Changes to a nanobody modelled against a CsbD-like protein

The target was a CsbD-like domain-containing protein from Desulfuromonadales: MTNEELRARWHQLRGLAREFWGELTGDDVNFIGGQRELLVGKLEEKYGMSREEAEKQVEEFFNSVAGPEA

The starting binder was a nanobody (VHH) of 124 residues: EVQLLESGGGEVQPGGSLRLSCAASGFTDNSGFMSWYRQAPGKQREWVSIISGGGYTFYAESVKGRFTISRDNAKNTLYLQMSSLRAEDTAVYYCARLDPYGGYGLSSGNNYYWGQGTLVTVKP

Predicted starting complex, target first:
């Protein structure tokens, strides 16, 4: 999923993201606003994970939620 | 023991409707994501739709506006209401479940579960 596609689809994905990552709040998903770098940063902040791990989880989310072709 | 069992497939005319069900058993809670996939003859398996434990939904563009995913957490049952069916919707439909994990990656043991499928045939 491209950065522009993520921004365009974020309103559909934000609730799924909150359930996928239980530590994200409504304020967090509003702050992220579909910006991939902000999502990665929030995962680093909320879970203490490395940037590499956060990027892997973001990729897994998109593959699990929207399928390989979304 | 975990099981997913699809039902409700059959033959239908173009423009018709079907409702698929997936009975889930052996799961300890209702927090998992549930989804529908489909595989047409000679094609790769294609994601159709997903619903979270809390009811958030997302759809493939090819089915958006025609299919509705829902779940009954008290019965551990997933549904797909299909309407305005087309020949292109002919496929074996699979139920799948993903249990969410608290920030762990793929190597930490995501649990994907798959059903055996139910055939939907939309007559030409």
């Amino acid at each position: 999923m491209t950065n522009e596609e993520l921004r365009a689809r974020w309103h559909q994905l934000r609730g799924l993201a909150r359930e996928f990552w239980g530590e994200l709040t409504g304020d967090d998903v509003n702050f992220i606003g579909g910006q991939r770098e902000l999502l990665v940063g929030k995962l680093e902040e909320k879970y203490g994970m490395s940037r590499e791990e956060a990027e892997k989880q973001v990729e897994e989310f998109f593959n699990s939620v929207a399928g390989p072709e979304a | 023991e975990v099981q997913l069992l699809e039902s409700g497939g059959g033959e239908v005319q173009p423009g018709g409707s079907l409702r698929l069900s997936c009975a889930a058993s052996g799961f300890t809670d209702n927090s998992g994501f549930m989804s529908w996939y489909r595989q047409a003859p000679g094609k790769q398996r294609e994601w159709v739709s997903i619903i979270s434990g809390g009811g958030y939904t997302f759809y493939a563009e090819s089915v958006k506006g025609r299919f509705t995913i829902s779940r009954d957490n008290a019965k551990n049952t997933l549904y797909l209401q299909m309407s305005s069916l087309r020949a292109e919707d002919t496929a074996v439909y699979y139920c799948a479940r993903l249990d969410p994990y608290g920030g762990y990656g793929l190597s930490s043991g995501n649990n994907y579960y798959w059903g055996q499928g139910t055939l939907v045939t939309v007559k030409p």

The site on the target was mostly helical. One part ran from R9 to F20, including Q12, L13, G15, L16 and E19, and led into a loop at W21. The rest included K46, Y47, Q57, E60, S64, V65 and A66, followed by the loop residues G67 and P68. Residues are numbered sequentially along each chain, not by an antibody convention.

All structures and binding outcomes here were computed, so each is a prediction and none a measurement. The starting nanobody, which could not be placed on the target with confidence, served as the first lead.

Round 1. Changing N to S at position 110, in the binder's CDR3 loop, increased its predicted affinity for the target. The nanobody now settled into a credible pose, yet its S110 made no consistent contact with the target, so direct contacts did not explain the gain. This variant became the current lead.

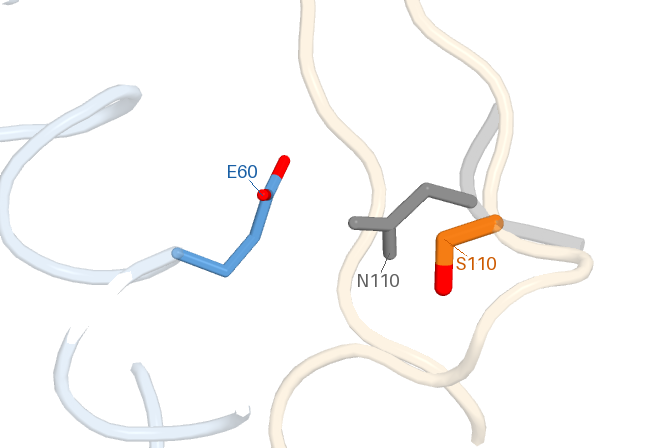
N to S at position 110 beside target E60, with the old side chain gray, the new one orange and the target blue. These views use one predicted model apiece and draw its polar contacts as dashes; some don't hold up in repeat predictions, and the text doesn't count them.

Round 2. Together, Y to S at position 56 in CDR2 and L to R at position 106 in CDR3 made the binder stick less tightly in the model. In the current lead, Y56 lay against target G15, L16 and E19, while L106 rested on target F20 and E60 and formed a backbone hydrogen bond to Q57. The variant had no reliable pose and was dropped. Both changes replaced packing groups with more polar ones, and either could have been responsible.

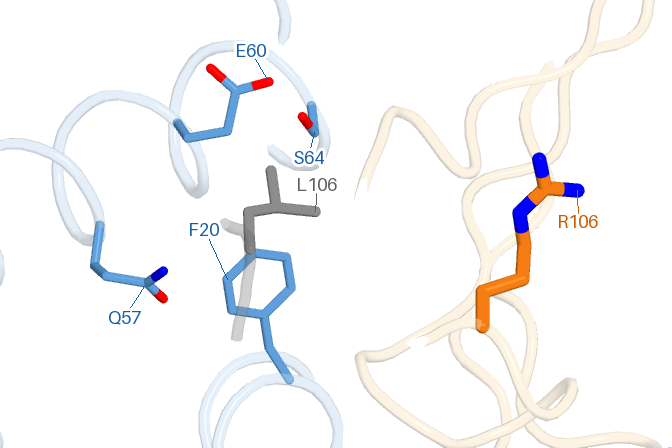
L to R at position 106, overlaid on the earlier pose, with target F20, Q57, E60 and S64.

Round 3. After L to V at position 106, predicted binding moved downward relative to the current lead. The pose became uncertain, and leucine was kept. Valine is also hydrophobic, but it is shorter and branches nearer the backbone, so it may not have reached target F20 and E60 as leucine had.

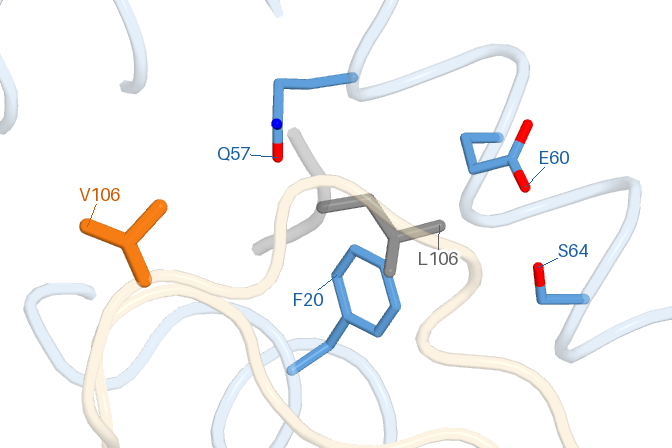
L to V at position 106, overlaid on the earlier pose, with target F20, Q57, E60 and S64.

Round 4. With L to D at position 106, modelled binding was severely impaired. No dependable pose emerged, and the change was discarded. Aspartate would have put a negative charge beside the target's nonpolar F20 and acidic E60, a plausible reason for faring worse than valine.

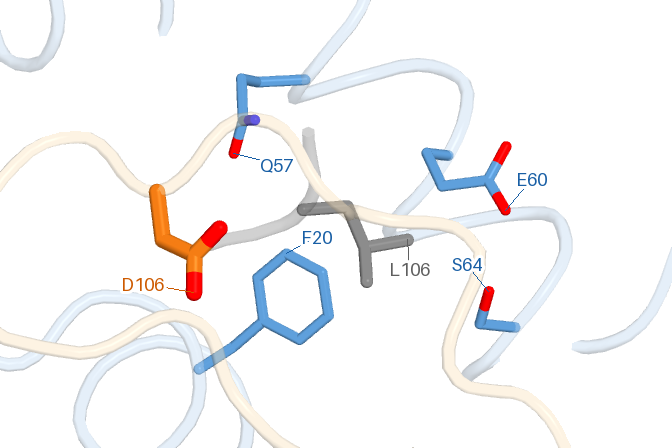
L to D at position 106, overlaid on the earlier pose, with target F20, Q57, E60 and S64.

Round 5. Within CDR3, S to A at position 107 decreased the predicted affinity. The binder's S107 had only grazed target Q57, yet without it the complex could not be modelled confidently. So faint a contact did not explain the loss, although the hydroxyl may have helped shape the loop. Serine stayed.

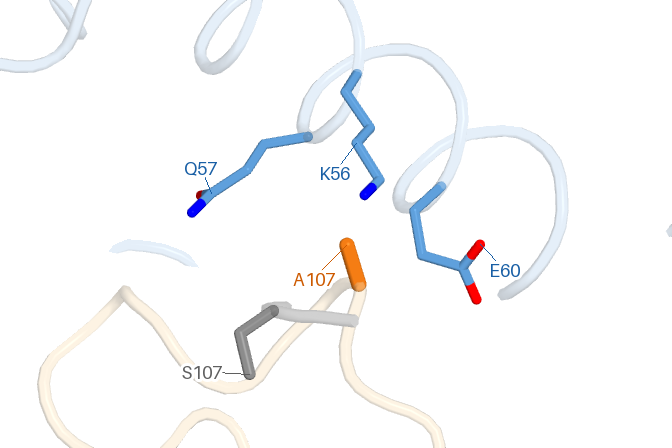
S to A at position 107, with target K56, Q57 and E60.

Round 6. Changing Y to N at position 56 was predicted to make the binder stick far less tightly. The tyrosine ring had offered a broad surface to target G15, L16 and E19, where glycine's lack of a side chain leaves room against the helix. Small, polar asparagine probably could not cover that patch as well. The variant lacked a clear pose and was set aside.

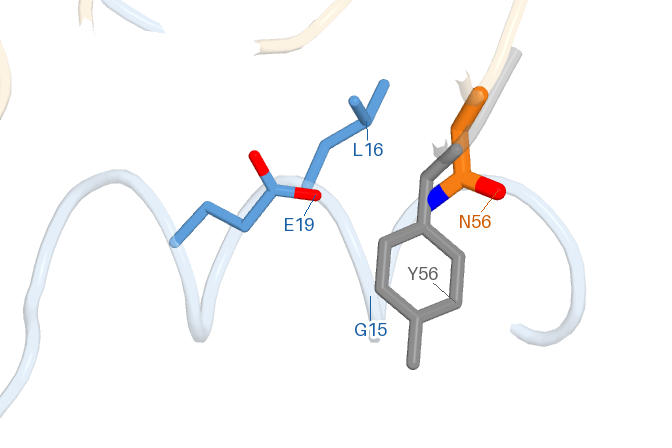
Y to N at position 56, with target G15, L16 and E19.

Round 7. Computed binding moved upward after G to R at position 102 in CDR3. Neither residue held a steady contact with the target, but the surroundings rearranged. Binder L98 and Y101 came to rest on target F20, with Y101 also bonding to it backbone to backbone, while binder G103 and L106 lost their backbone hydrogen bonds to target Y47 and Q57. Replacing a flexible glycine may have favored a different loop shape. The change was carried forward.

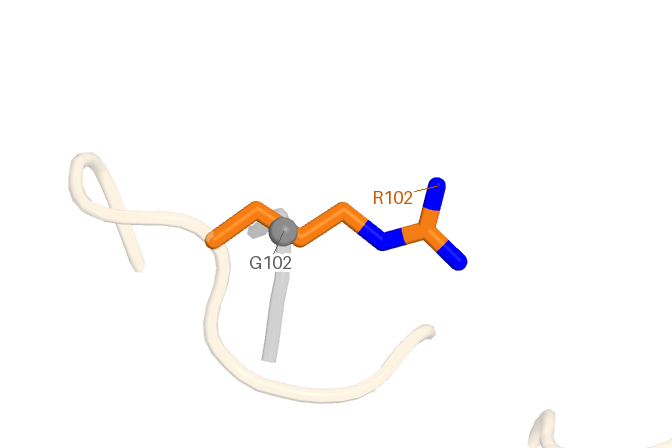
G to R at position 102, with no target residue near enough to draw.

Round 8. Predicted binding improved under three changes: F to N at position 58 in CDR2, and P to V at position 100 and Y to R at position 104 in CDR3. Binder F58 had leaned on target Q12, L13 and L16, whereas N58 hydrogen bonded to the backbone of target V65. Valine kept proline's contact with target F20, and arginine lay against target Y47, where tyrosine had found no regular partner.

The binder's backbone also gained hydrogen bonds, from G103 to target G22 and Y47 and from G105 to target F20, while its Y101 let go of target F20 and W21. No single change could be credited, and all three entered the current lead.

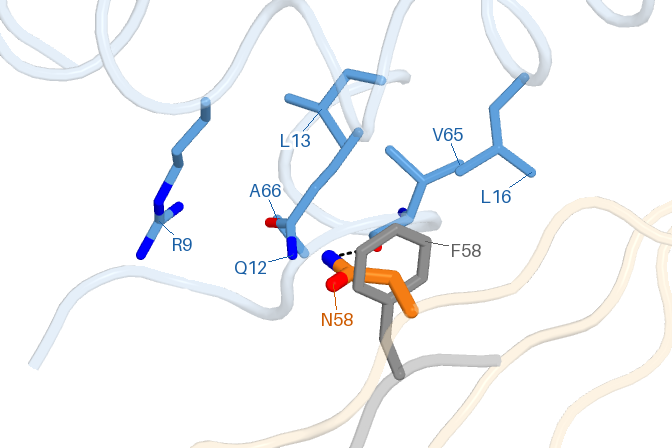
F to N at position 58, with target Q12, L13, L16 and V65 among the residues drawn.

Round 9. Combining Y to N at position 56, V to G at position 100 and L to R at position 106 sharply decreased the predicted affinity. Binder N56 still met target G15 and L16 and hydrogen bonded to E19. However, G100 hardly reached target F20, and R106 kept none of leucine's contacts with target F20, Q57 and E60. Binder Y101 returned to target F20 and W21 as G103 and R104 lost their holds. Reduced nonpolar packing was a likely cause, and the set was rejected.

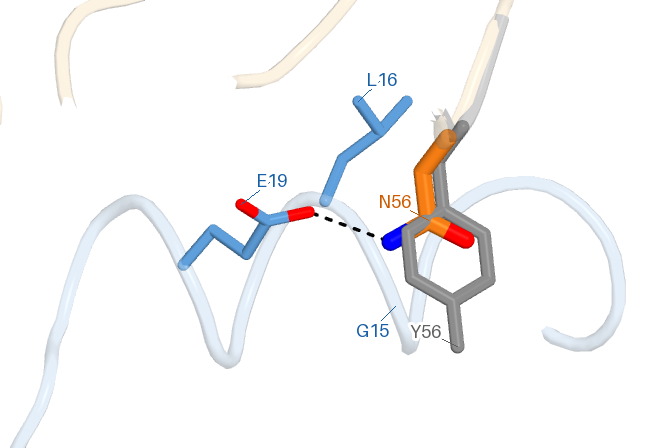
Y to N at position 56, shown against target G15, L16 and E19.

Round 10. In the model, G to D at position 103 in CDR3 loosened the binder's hold. Glycine had made backbone hydrogen bonds to target G22 and Y47, whereas aspartate merely brushed target E5 in a different pose. The acidic side chain may have been poorly accommodated in the earlier arrangement. The current lead stood.

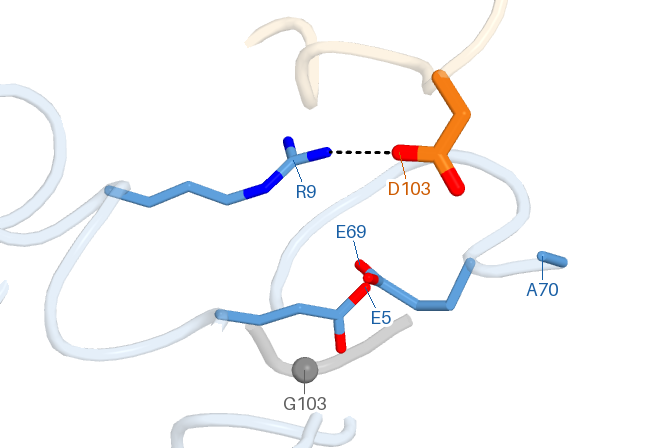
G to D at position 103, with the old binder overlaid on the new pose near target E5, R9, E69 and A70.

Round 11. After N to H at position 58 and G to L at position 105 in CDR3, predicted binding fell steeply. Histidine traded the bond to target V65 for hydrogen bonds to R9 and the A66 backbone, plus packing against L13 and A66. Leucine gave up glycine's backbone bond to target F20 and lay on F20, Q57 and E60.

Meanwhile binder L106 lost target F20, binder G103 lost target G22, and framework W47 lost target V65. The new contacts seemed to come at the expense of more useful ones, and neither change was kept.

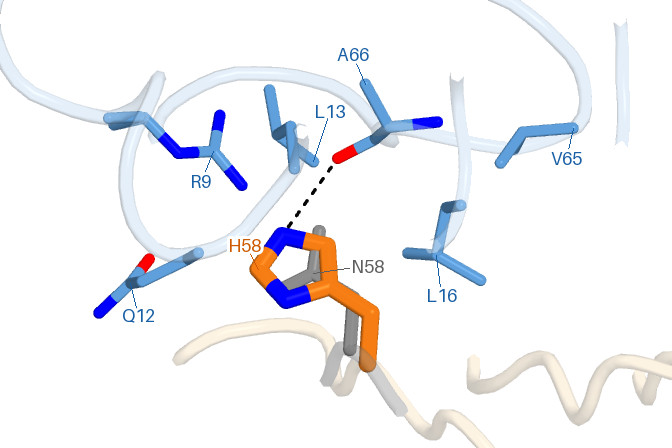
N to H at position 58, with target R9, L13, V65 and A66 among the residues drawn.

Round 12. Modelled binding was greatly impaired by G to Y at position 54 in CDR2 with L to I at position 98 in CDR3. Tyrosine retained glycine's backbone bond to target E19 and added contacts across G15, L16 and E19. Isoleucine pressed on target F20, which leucine had only skimmed. But the pose shifted: binder W47 exchanged target S64 and V65 for P68, and binder Y56 lost target G15. That displacement may have outweighed the local gains, and the pair was dropped.

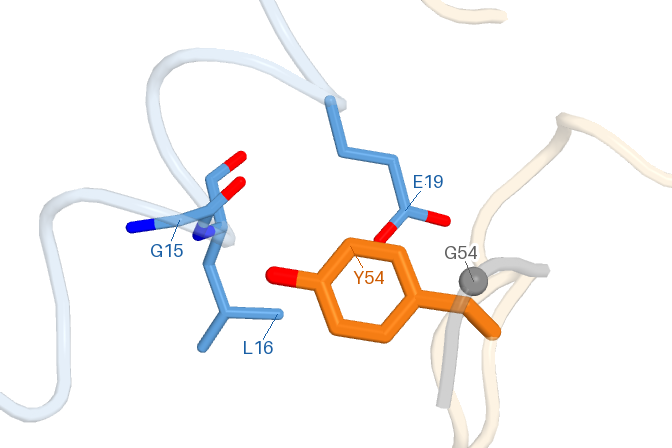
G to Y at position 54, with target G15, L16 and E19.

Round 13. Changing I to P at position 50 in CDR2 and L to I at position 106 lowered the expected affinity. Proline still sat against target S64 and V65, and isoleucine kept leucine's contacts apart from packing on target Q57. Such similar contacts explained little, although proline, lacking a backbone NH, could have strained the binder's strand. The current lead was unchanged.

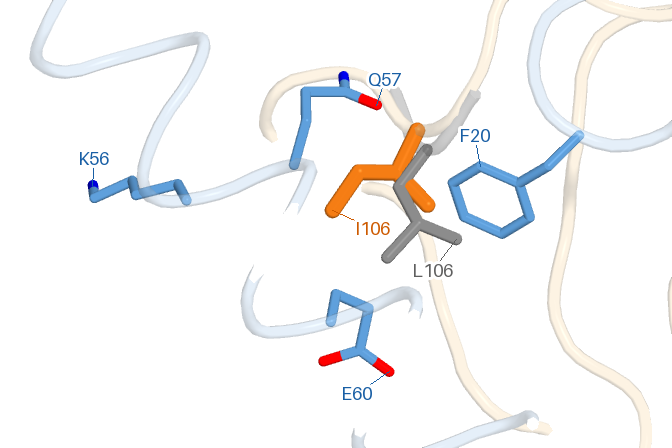
L to I at position 106, with target F20, K56, Q57 and E60.

Round 14. The binder was predicted to stick much less tightly with I to N at position 50, Y to W at position 56 and R to I at position 104. The old residues had respectively covered target S64 and V65, G15 and L16, and Y47. The variant could not be placed reliably and was discarded. Added polarity at 50, extra bulk at 56 or lost reach and charge at 104 could each have contributed.

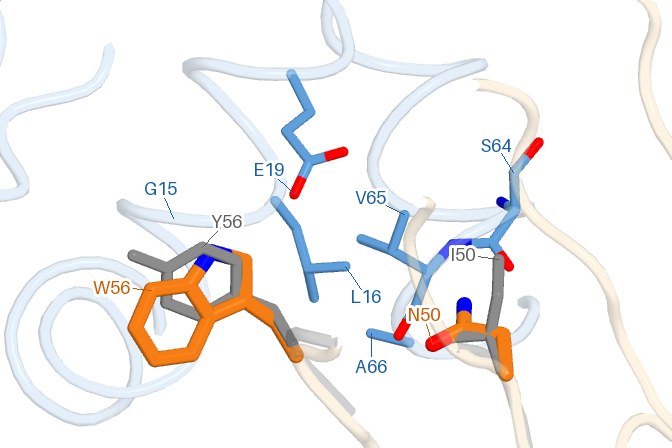
Y to W at position 56 and I to N at position 50, overlaid on the earlier pose, with target G15, L16, E19, S64, V65 and A66.

Round 15. With I to S at position 50 alone, computed binding moved downward. Isoleucine had packed against target S64 and V65, while serine, in a different pose, touched target F20 and hydrogen bonded to its backbone. This suggested that a nonpolar side chain facing target V65 helped seat the binder. Isoleucine was retained.

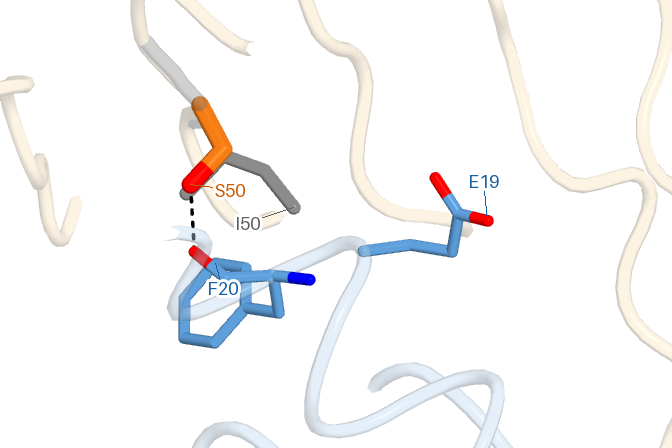
I to S at position 50, with the old binder overlaid on the new pose near target E19 and F20.

Round 16. Predicted binding was impaired under G to Y at position 54, G to S at position 55 and N to T at position 58, all in CDR2. Tyrosine kept the backbone bond to target E19 and added packing there, serine lost glycine's faint contact with that glutamate, and threonine preserved the bond to target V65. Farther away, binder R104 left target Y47. The local contacts offered no clear culprit, and none of the changes was kept.

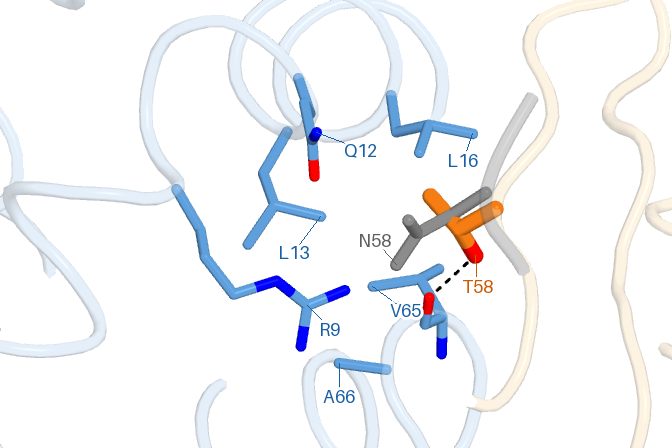
N to T at position 58, with target Q12, L16, V65 and A66 among the residues drawn.

Round 17. Within CDR2, S to R at position 52 greatly decreased the predicted affinity. Serine had hydrogen bonded to target E19, and the variant had no trustworthy pose. Arginine can pair with glutamate, but it was probably too long for a space where a small hydroxyl already reached its partner. Serine remained.

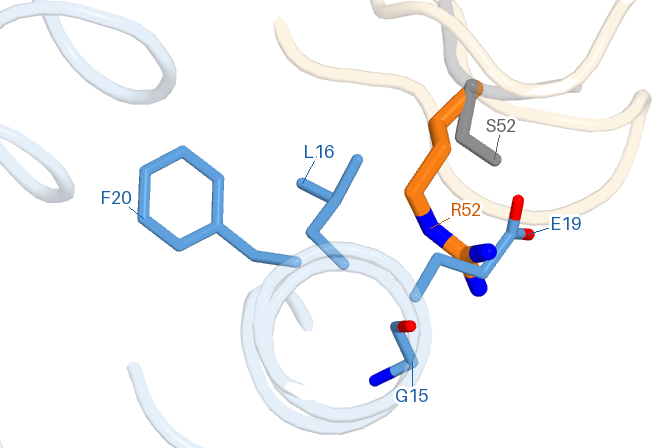
S to R at position 52, overlaid on the earlier pose, with target G15, L16, E19 and F20.

Round 18. With I to V at position 50 and R to K at position 104, the modelled binder stuck about as tightly as before. Valine held on to target V65, though not S64. Lysine replaced arginine's packing on target Y47 with glancing contacts on and around it. Both changes conserved chemical character, which may explain the tolerance, but the current lead stayed in place.

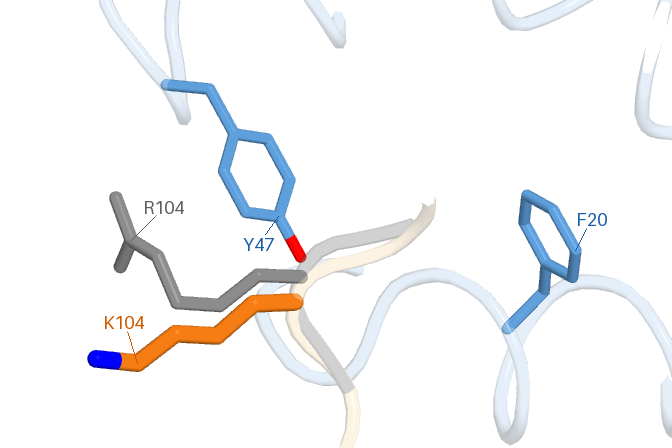
R to K at position 104, with target F20 and Y47.

Round 19. Predicted binding rose after G to I at position 103 and N to K at position 111, both in CDR3. Isoleucine gave up glycine's backbone bonds to target G22 and Y47 and only grazed Y47, while position 111 had no lasting contact before or after. Binder R102 now lay against target F20, W21 and Y47, as binder G105 lost its bond to target F20 and L106 lost its F20 packing and Q57 bond. Recruiting R102 may have repaid those losses, though neither change could be credited alone. Both were kept.

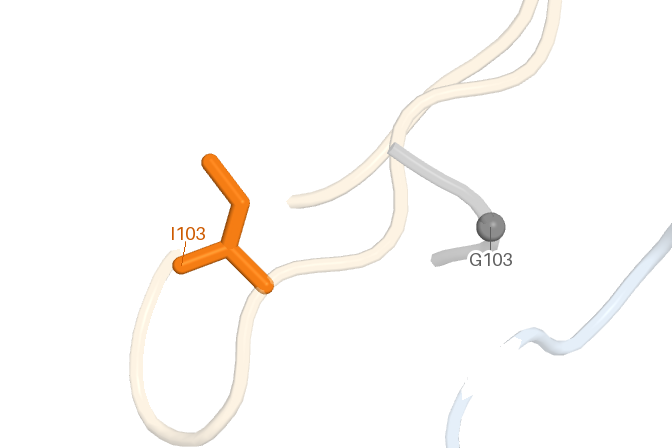
G to I at position 103, with the old binder overlaid on the new pose and no target residue near enough to draw.

The design from round 19 was the best overall: EVQLLESGGGEVQPGGSLRLSCAASGFTDNSGFMSWYRQAPGKQREWVSIISGGGYTNYAESVKGRFTISRDNAKNTLYLQMSSLRAEDTAVYYCARLDVYRIRGLSSGSKYYWGQGTLVTVKP

It carried N58, V100, R102, I103, R104, S110 and K111 in place of the starting residues. Its interface was modelled with confidence, and its predicted binding was far better than at the start.

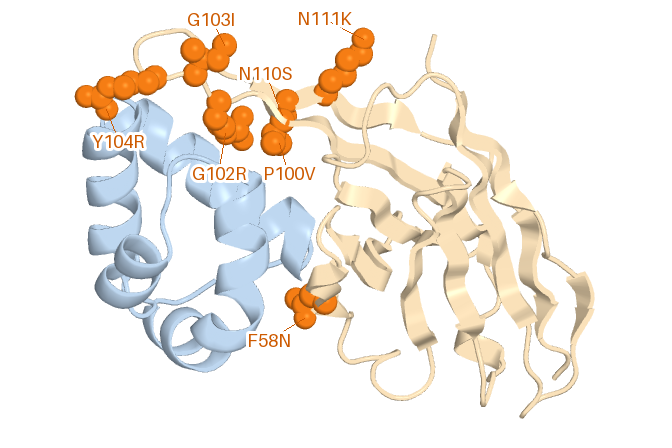
The whole final complex, with the target pale blue, the binder pale orange and the side chains that differ from the start as orange spheres.

Along the target helix bearing G15, L16, E19 and F20, the predictions favored aromatic cover beside small hydrogen-bonding residues. Binder F33 in CDR1 covered target L16, E19 and F20, binder Y56 covered target G15 and L16, and binder S52 and the backbones of G53 and G54 held target E19. Around target V65, they favored the binder's W47, an aliphatic isoleucine or valine at 50, and a polar N58, which finally bonded to target Q12 as well.

In CDR3, the predictions favored a nonpolar V100 against target F20 and long arginines at 102 and 104 against the target's aromatic rings, with R102 also forming a hydrogen bond to target Q57 and a salt bridge with E60. Binder G105 bonded to the backbone of target Y47, and the hydroxyl-bearing S108, S110 and Y112 bonded to target Q57, E60 and S64, respectively. Leucine was preferred at 106 whenever it was tested, although it was not among the main final contacts.

The predictions disfavored serine at 50, arginine at 52, asparagine at 56, aspartate at 103, valine or aspartate at 106, and alanine at 107. Bulky residues at 54 and 105 also warranted caution, though they were tried only alongside other changes: in those variants, new local contacts came with the loss of established ones elsewhere.